The target is myosin light polypeptide 6-like, from Amniota.

Target sequence: MCDFTEDQMAEFKEAFQLFDRTGDGKILYSQCGDVMRALGQNPTKAEVLKVLGNPRSDEMNVKVLGFEHFLPVLQTVAKNKNQGTCEDYAEGLRVFDKEGNGTVMGAEICHVLVTLGEKMTEEEVEMLVAGHEDSNGCINYEELVRMVPNG

Starting minibinder sequence: SSDVEDLEDSILLLVLILILILNSKGKISKKKVKKLYDSIKEKSEEVKDEIDEDKVEKALNIAKFIYDFVIDKINQ

Predicted structure:
């Protein structure tokens, strides 16, 4: 059962309507993932295809779905995230680790933090990295990922 | 080549910063956390056509999940 509030459903409908090019209350299957992403979900292409019933590629720009059918699809994608594990997260981040060693330099973290538009103070930066750096100034992000709740 | 690598490194580092904030007892303002998350989304859009889009979406899934926990923690 969908547990979205009336305010959430209004927000979802507004986003859905931005992708409804013809104004007929429907979007293409190929747009479904983009609407979900506009609503803060980040499904992979494979996940989108699965929740749409594994349509053929030639159907993606032909078949359409209405908002009432989009809501259960969105809810399924949202619920699948709550079942992730820390090892799934570590694997997801590892693809960005070119060195493949499971660590980053604390100095790299500090550099990024001081370049944000809402700059962090040196005190804030030190507090964030304190206790996570080894004697070489490296942070083991695979251990950090284990601190993320599973649900 | 090097531009894509710099964007990939930035995405990894920004997601790790969210994890550090989650573990830090919540002294970081909501405004700074939201800006960090927006940066992840912006850099992910810049790189999505250059690398495997499914890899980018996995990183965004991780970032959104952690972001929601950080915001919930700050609201407490």
């Amino acid at each position: 059962m969908c547990d979205f509030t009336e305010d959430q459903m209004a927000e979802f409908k507004e986003a859905f309507q931005l992708f409804d090019r013809t104004g007929d209350g429907k979007i293409l299957y190929s747009q479904c993932g983009d609407v979900m992403r506009a609503l803060g979900q980040n499904p992979t292409k494979a996940e989108v295809l699965k929740v749409l019933g594994n349509p053929r590629s030639d159907e993606m720009n032909v078949k359409v779905l209405g908002f009432e059918h989009f809501l259960p699809v969105l809810q399924t994608v949202a619920k699948n995230k709550n079942q992730g594990t820390c090892e799934d997260y570590a694997e997801g981040l590892r693809v960005f680790d070119k060195e493949g060693n499971g660590t980053v330099m604390g100095a790299e973290i500090c550099h990024v933090l001081v370049t944000l538009g809402e700059k962090m103070t040196e005190e804030e930066v030190e507090m964030l990295v304190a206790g996570h750096e080894d004697s070489n100034g490296c942070i083991n992000y695979e251990e950090l990922v284990r601190m993320v709740p599973n649900g | 080549s090097s531009d894509v690598e710099d964007l990939e490194d930035s995405i990894l580092l920004l997601v790790l910063i969210l994890i550090l904030i989650l573990n830090s007892k919540g002294k970081i303002s909501k405004k700074k956390v939201k800006k960090l998350y927006d940066s992840i989304k912006e850099k992910s859009e810049e790189v999505k056509d250059e690398i495997d889009e499914d890899k980018v979406e996995k990183a965004l899934n991780i970032a959104k999940f952690i972001y929601d926990f950080v915001i919930d923690k700050i609201n407490q």

All structures and binding effects described here are computed, and none is measured.

## Variant 1

Computed for E8R/L20I/K64R: about the same binding as the starting design, which remains the incumbent. In binder helix 1, R8 gives up a salt bridge to target K98 but hydrogen-bonds to the backbone of target V95. I20 keeps target L128 and L144, exchanging H132 for I109 and L113. In helix 3, R64 loses touch with target G40. These gains and losses may roughly cancel.

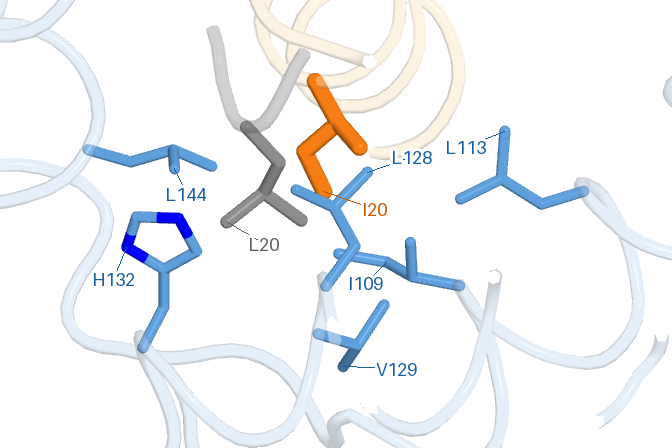
L20I near target I109, L113, L128 and L144, with the old side chain gray, the new one orange and target residues blue. In every panel, a dashed line is a polar contact in that particular model; the text follows the consensus of the predictions, so the two can differ.

## Variant 2

With K32Y, the binder's hold on the target is predicted to be essentially unchanged, and the incumbent stays. The helix 2 lysine forms a salt bridge with target E124 and a hydrogen bond to the backbone of K119. Tyrosine forfeits both, but stays beside target E118 and reaches L113. Nonpolar contact can apparently stand in for charge here.

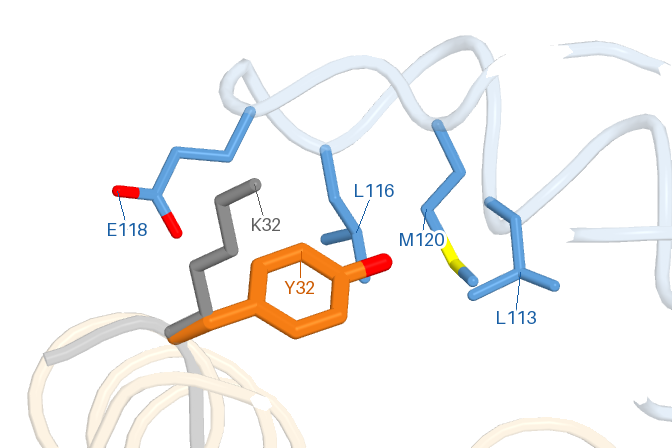
K32Y near target L113, L116, E118 and M120, with the old binder superimposed on the new pose.

## Variant 3

The L16K/L20F/K64T variant is predicted to associate far less readily than the incumbent and is dropped. No reliable binding arrangement emerges, so its contacts cannot be read. The original binder L16 rests against target V104 and Y141, and L20 against L128, H132 and L144. Putting a charge and a larger ring into this largely nonpolar site is plausibly costly, though no swap is tested alone.

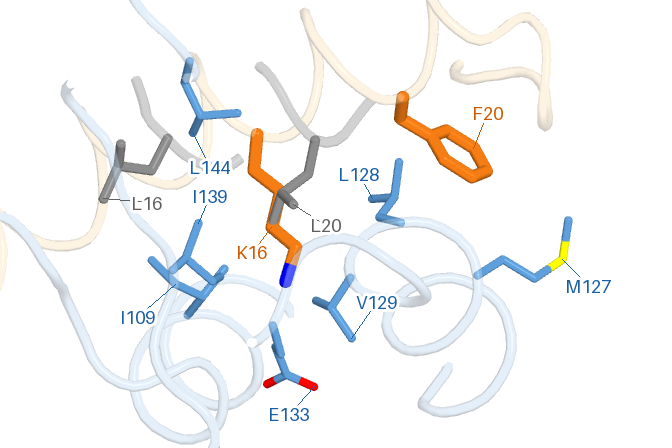
L16K and L20F near target I109, L128, I139 and L144.

## Variant 4

Computed for D9R: tighter binding, making this variant the incumbent. The helix 1 aspartate only grazes target F96 and K98, whereas the longer, positive arginine forms a salt bridge with target E108. Binder L16 also gains target L144, and L20 gains I109, although binder E57 loses its salt bridge to target R37. The likely benefit is a well-placed positive charge where a negative one sat near acidic target residues.

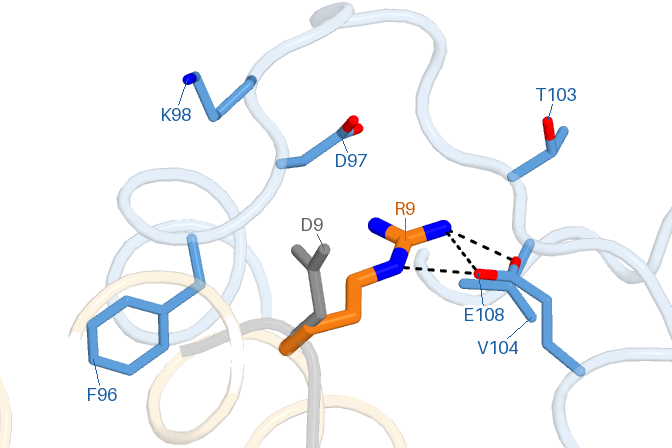
D9R near target F96, D97, K98 and E108.

## Variant 5

With L16W/I19Y/K64L, the predicted hold loosens greatly, and the incumbent stays. The complex cannot be modelled with confidence. In the incumbent, binder L16 fits against target V104, Y141 and L144, and I19 against L144, V145 and V148, while K64 has no lasting partner. Two large rings on neighboring turns of helix 1 probably overfill the site.

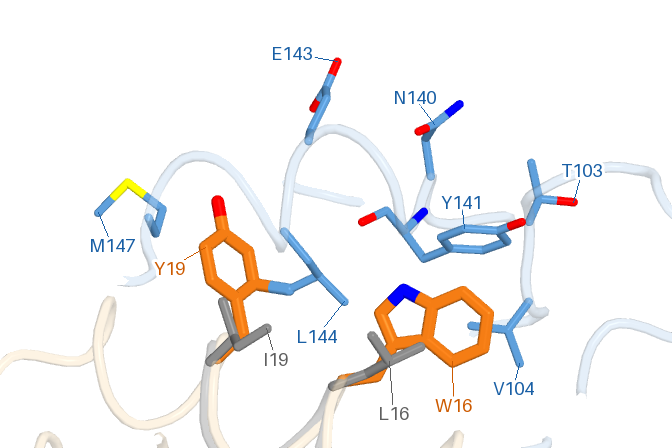
L16W and I19Y near target V104, Y141, L144 and M147.

## Variant 6

The R9Y/I19M/I62Y variant is expected to associate far less readily than the incumbent and is set aside. Binder Y9 replaces the salt bridge to target E108 with a hydrogen bond. M19 keeps the isoleucine's partners, and Y62 in helix 3 still meets target Y89. Losing the charge pair may contribute, but such modest contact changes do not explain so large a decline.

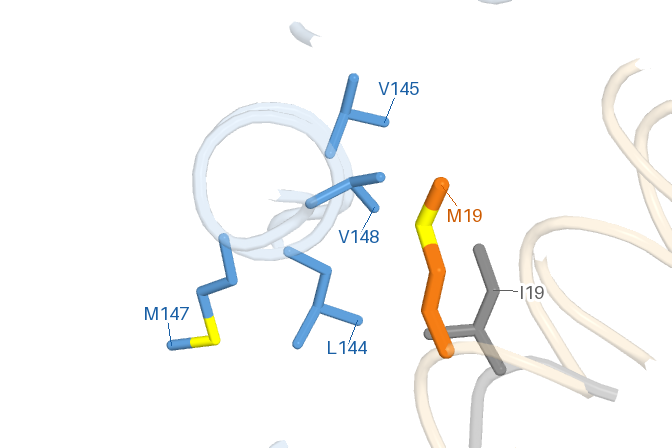
I19M near target L144, V145, M147 and V148.

## Variant 7

Computed for L13I: little change in binding, so the incumbent stays. The helix 1 isoleucine keeps target V104, E108 and V112 and adds I109, while binder L16 and L22 lose contact with target L144 and P149, respectively. The site seems to accept either branching pattern in an aliphatic side chain of this size.

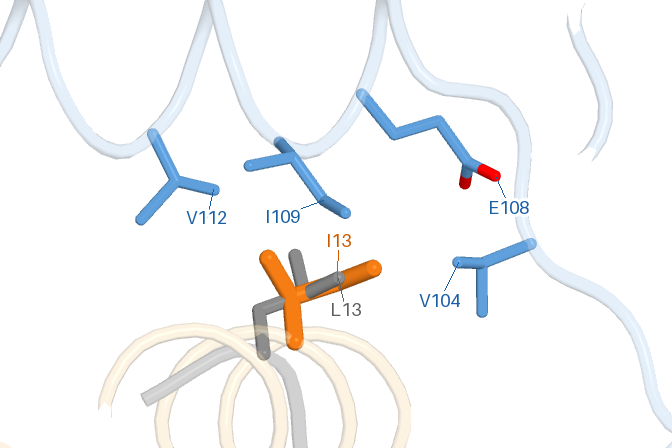
L13I near target V104, E108, I109 and V112.

## Variant 8

With L14Y, the modelled hold is about the same, and the swap is not kept. The helix 1 leucine has no lasting partner in the incumbent, while tyrosine reaches target V112 and L116. There appears to be room for a ring at this edge of the interface, but extra contact need not bring an advantage.

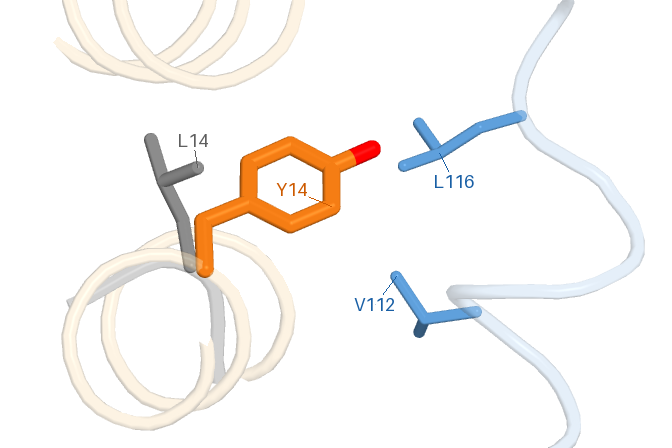
L14Y near target V112 and L116.

## Variant 9

The L16M/I17W/K55Y variant is predicted to associate less readily than the incumbent and is discarded. Binder M16 retains the leucine's partners and adds target I109 and I139. W17 exchanges target V112 for M120, and Y55 in helix 3 meets target V95 and F96 as lysine did. Binder I28 and K31 lose target M127 and E118, respectively, so the tryptophan may be crowding that end of the interface.

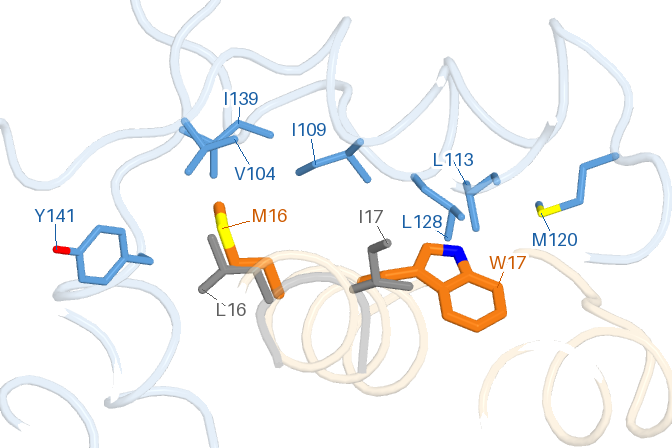
L16M and I17W near target V104, I109, L113, M120 and Y141.

## Variant 10

Computed for E5P/S24G/K32E/L36A: much weaker binding, with no dependable model of the complex, so the incumbent stays. Binder E5 and the loop residue S24 originally make only glancing contact, but proline can disrupt a helix and glycine can loosen a loop. In helix 2, E32 would bring negative charge toward target E118 and E124, and A36 removes most of the side chain that meets target L116. Any of these could contribute.

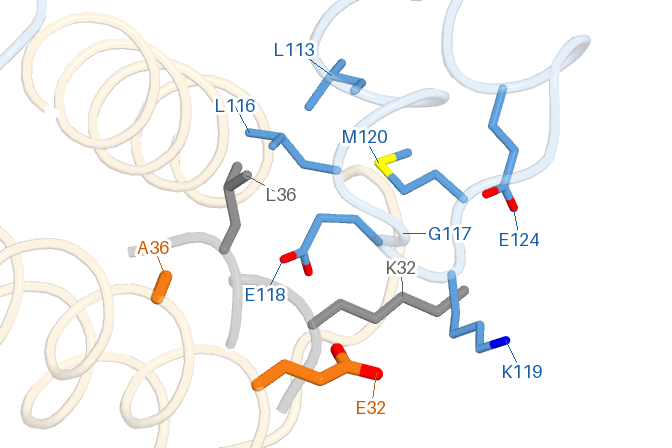
K32E and L36A near target L116, E118, M120 and E124.

## Variant 11

With R9K/L12V/D54H/E57L, the hold is predicted to loosen, and the incumbent stays. Binder K9 preserves the salt bridge to target E108, while the shorter V12 keeps target L93 but trades V104 for F96. In helix 3, H54 remains unengaged and L57 gains target N42 and T44. Poorer filling at position 12 is a possible cause, though the contacts do not settle it.

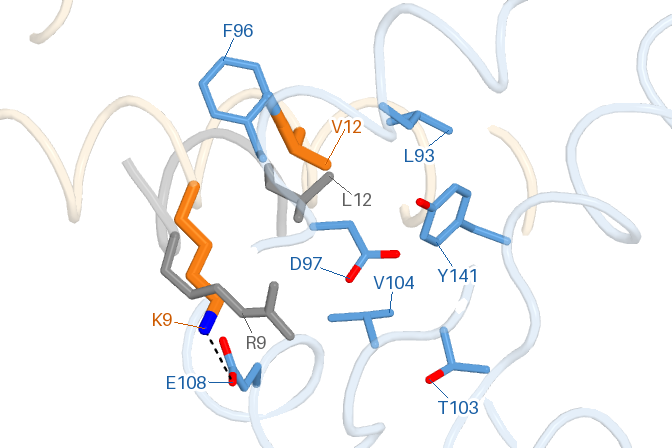
L12V and R9K near target L93, F96, V104 and E108.

## Variant 12

The L12K/L36I/K55T/E57S variant is expected to associate less readily than the incumbent and is not kept. Binder K12 leaves target L93 and V104 for F96 and Y141, and I36 moves from target L116 to L113. T55 keeps its partners, and S57 gains a hydrogen bond to the backbone of target P43. A charge among nonpolar residues at position 12 may cost more than that bond supplies.

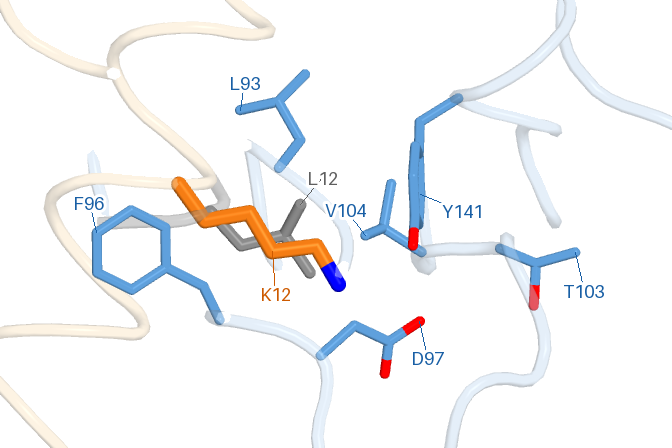
L12K near target L93, F96, V104 and Y141.

## Variant 13

Computed for I21W: weaker binding, so isoleucine is retained. Near the end of helix 1, it sits against target L128, which the tryptophan only brushes. Binder L16 also loses target L144, and L20 loses I109. This lone swap suggests that the bulky ring fits poorly and disturbs the seating of the helix.

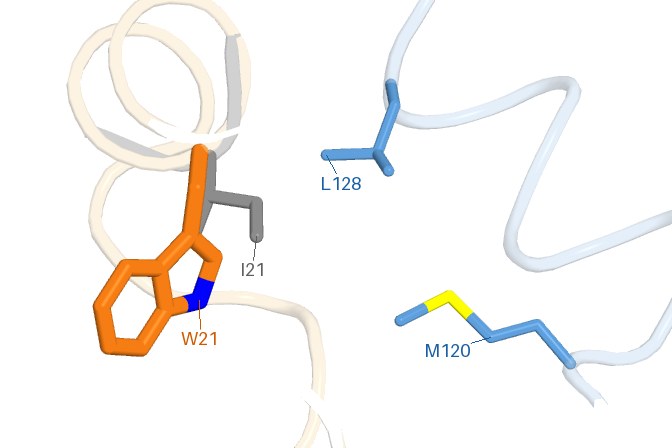
I21W near target M120 and L128.

## Variant 14

With R9Y/L20F/E53S/F69I, the modelled hold loosens, and the incumbent stays. Binder Y9 again turns the salt bridge with target E108 into a hydrogen bond. F20 adds target V129 and I139, but the binder's loop residue I28 loses target E124 and M127. In helix 3, S53 only skims target K45, and I69 keeps P149. The lost charge pair and crowding at position 20 are both plausible causes.

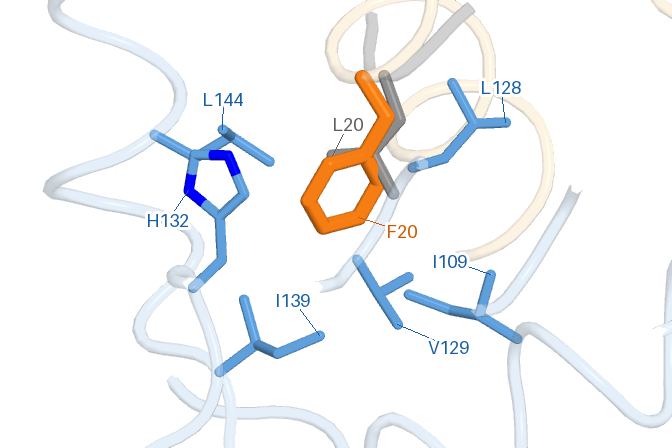
L20F near target I109, L128, V129, H132, I139 and L144.

## Variant 15

The L22M/K58R/K64R variant is predicted to associate about as readily as the incumbent, which stays. Binder M22 keeps target P149 and adds V148. In helix 3, R58 makes looser contact with target G92 than lysine did, and R64 only brushes target T44 and A46. These conservative swaps probably change little because they lie at the interface's margin.

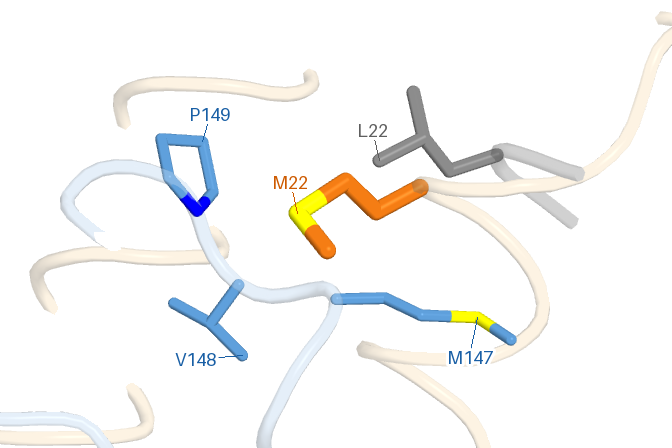
L22M near target M147, V148 and P149.

## Variant 16

Computed for S2N/K25P/F65K: tighter binding, and all three swaps enter the incumbent. In helix 3, phenylalanine lay against target Y89 and V148, whereas K65 hydrogen-bonds to Y89 and to the backbone of target K81. Binder F69 now reaches target V148. Positions 2 and 25 have no steady partner before or after, though proline might stiffen the loop at 25. The new hydrogen bonds are a reasonable explanation, but their effect is not isolated.

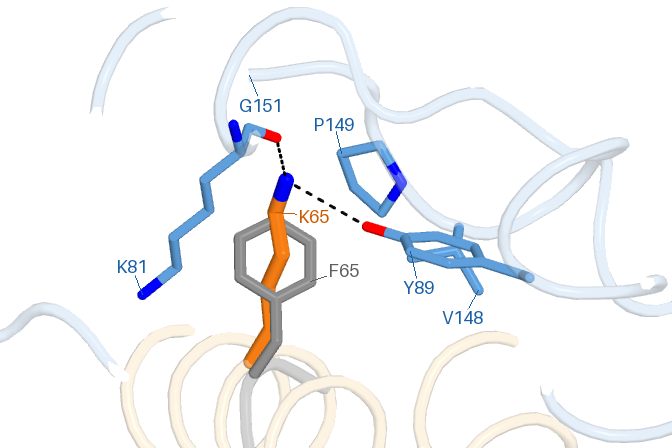
F65K near target K81, Y89, V148 and P149.

## Variant 17

With D54E/V56W/A59W, the predicted hold loosens sharply, and these helix 3 swaps are dropped. Binder E54 loses the aspartate's contact with target T44 and its hydrogen bond to the K45 backbone, and W56 finds no partner. W59 spreads over target G92, L93 and F96, where alanine met only F96. Binder K55 and K58 lose target V95 and G92, respectively, suggesting that added bulk wedges the helix away.

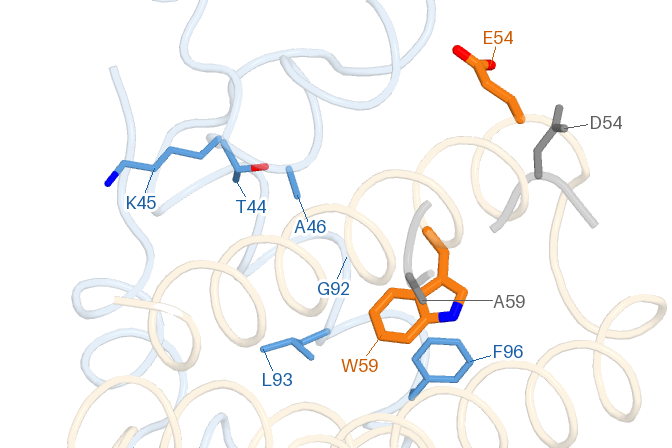
A59W and D54E near target T44, K45, G92, L93 and F96.

## Variant 18

The E5R/V15P/I19L variant is expected to associate less readily than the incumbent, which stays. The binder shifts on the target: P15 meets target Y89 instead of L93, L19 exchanges V145 for M147, and R5 has no partner. Binder E8 loses target F96 and its salt bridge to K98. Proline lacks the backbone hydrogen a helix needs and may distort the middle of helix 1.

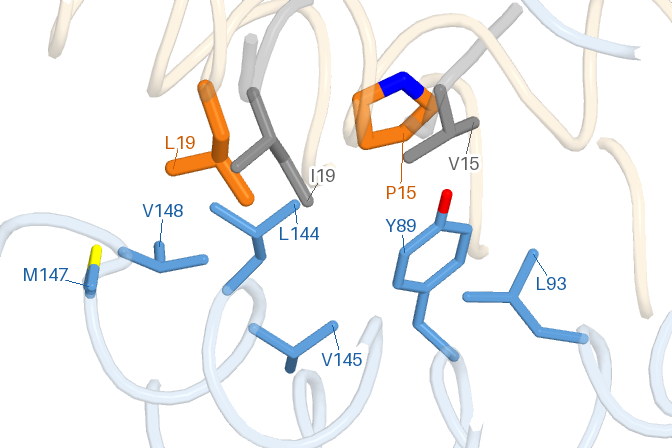
I19L and V15P near target Y89, L93, L144, M147 and V148.

## Variant 19

Computed for E8M/G26L/K32L/F69M: tighter binding, making this the incumbent. The binder's loop glycine only grazed target M127, whereas L26 lies against target E124, M127 and L128. M8 and L32 give up salt bridges to target K98 and E124, respectively, with M8 resting against target F96 and K98 and L32 against E118 and M120. M69 keeps target V148 and P149. Broader nonpolar coverage probably outweighs the lost charge pairs, although no single swap can be credited.

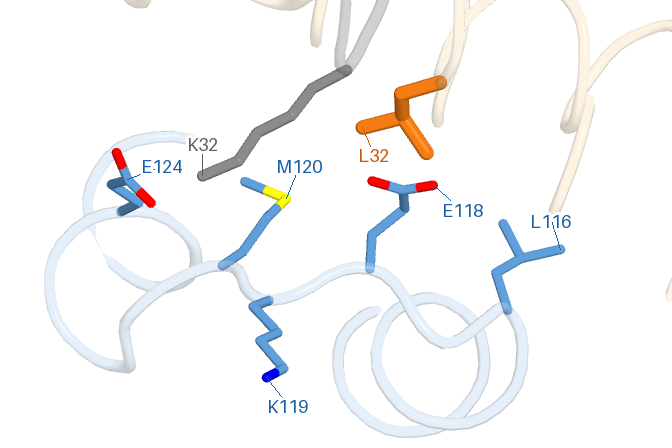
K32L near target L116, E118, M120 and E124.

## What the target favors

The best design carries S2N/E8M/D9R/K25P/G26L/K32L/F65K/F69M. It is predicted to bind far better than the starting design, with a confidently modelled interface.

Final sequence: SNDVEDLMRSILLLVLILILILNSPLKISKKLVKKLYDSIKEKSEEVKDEIDEDKVEKALNIAKKIYDMVIDKINQ

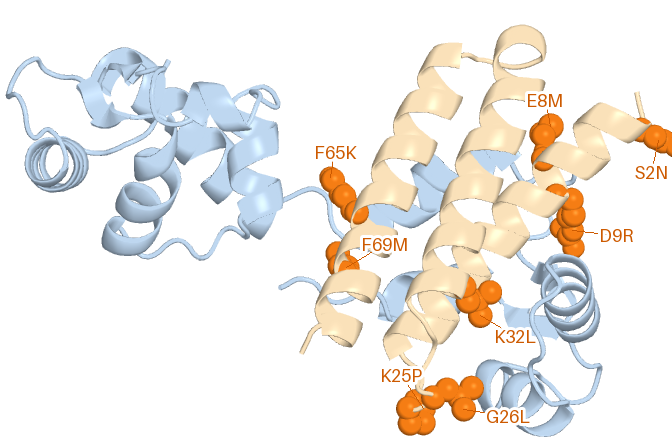
The final complex, with the target pale blue, the binder pale orange and side chains that differ from the start as orange spheres.

The predictions favor an unbroken helix 1 with medium-sized aliphatic side chains at binder positions 12, 13, 15, 16, 17, 19, 20 and 21. These cover a largely nonpolar target surface including L93, V104, I109, V112, L113, L128, Y141, L144 and V148. Beside it, arginine at binder position 9 pairs with target E108, the only gain traced to a single swap.

Around this core, the best design places leucines at binder positions 26, 32 and 36, against target M127, M120 and L116, and methionines at 8 and 69, against target F96 and P149. Helix 3 contributes a small A59 against target F96 and I62 against target Y89, G92 and L93. Lysine at binder position 65 arrives with a gain, but its hydrogen bonds do not persist in the final model.

The predictions disfavor tryptophan at binder position 21. With less certainty, because the swaps come in groups, they also argue against large rings at 16, 17, 19, 20 and 59, lysine at 12 or 16, tyrosine at 9, negative charge at 32 and proline within helix 1. Tyrosine is tolerated at 14 and 32, but a side chain that touches more of the target does not necessarily improve predicted binding.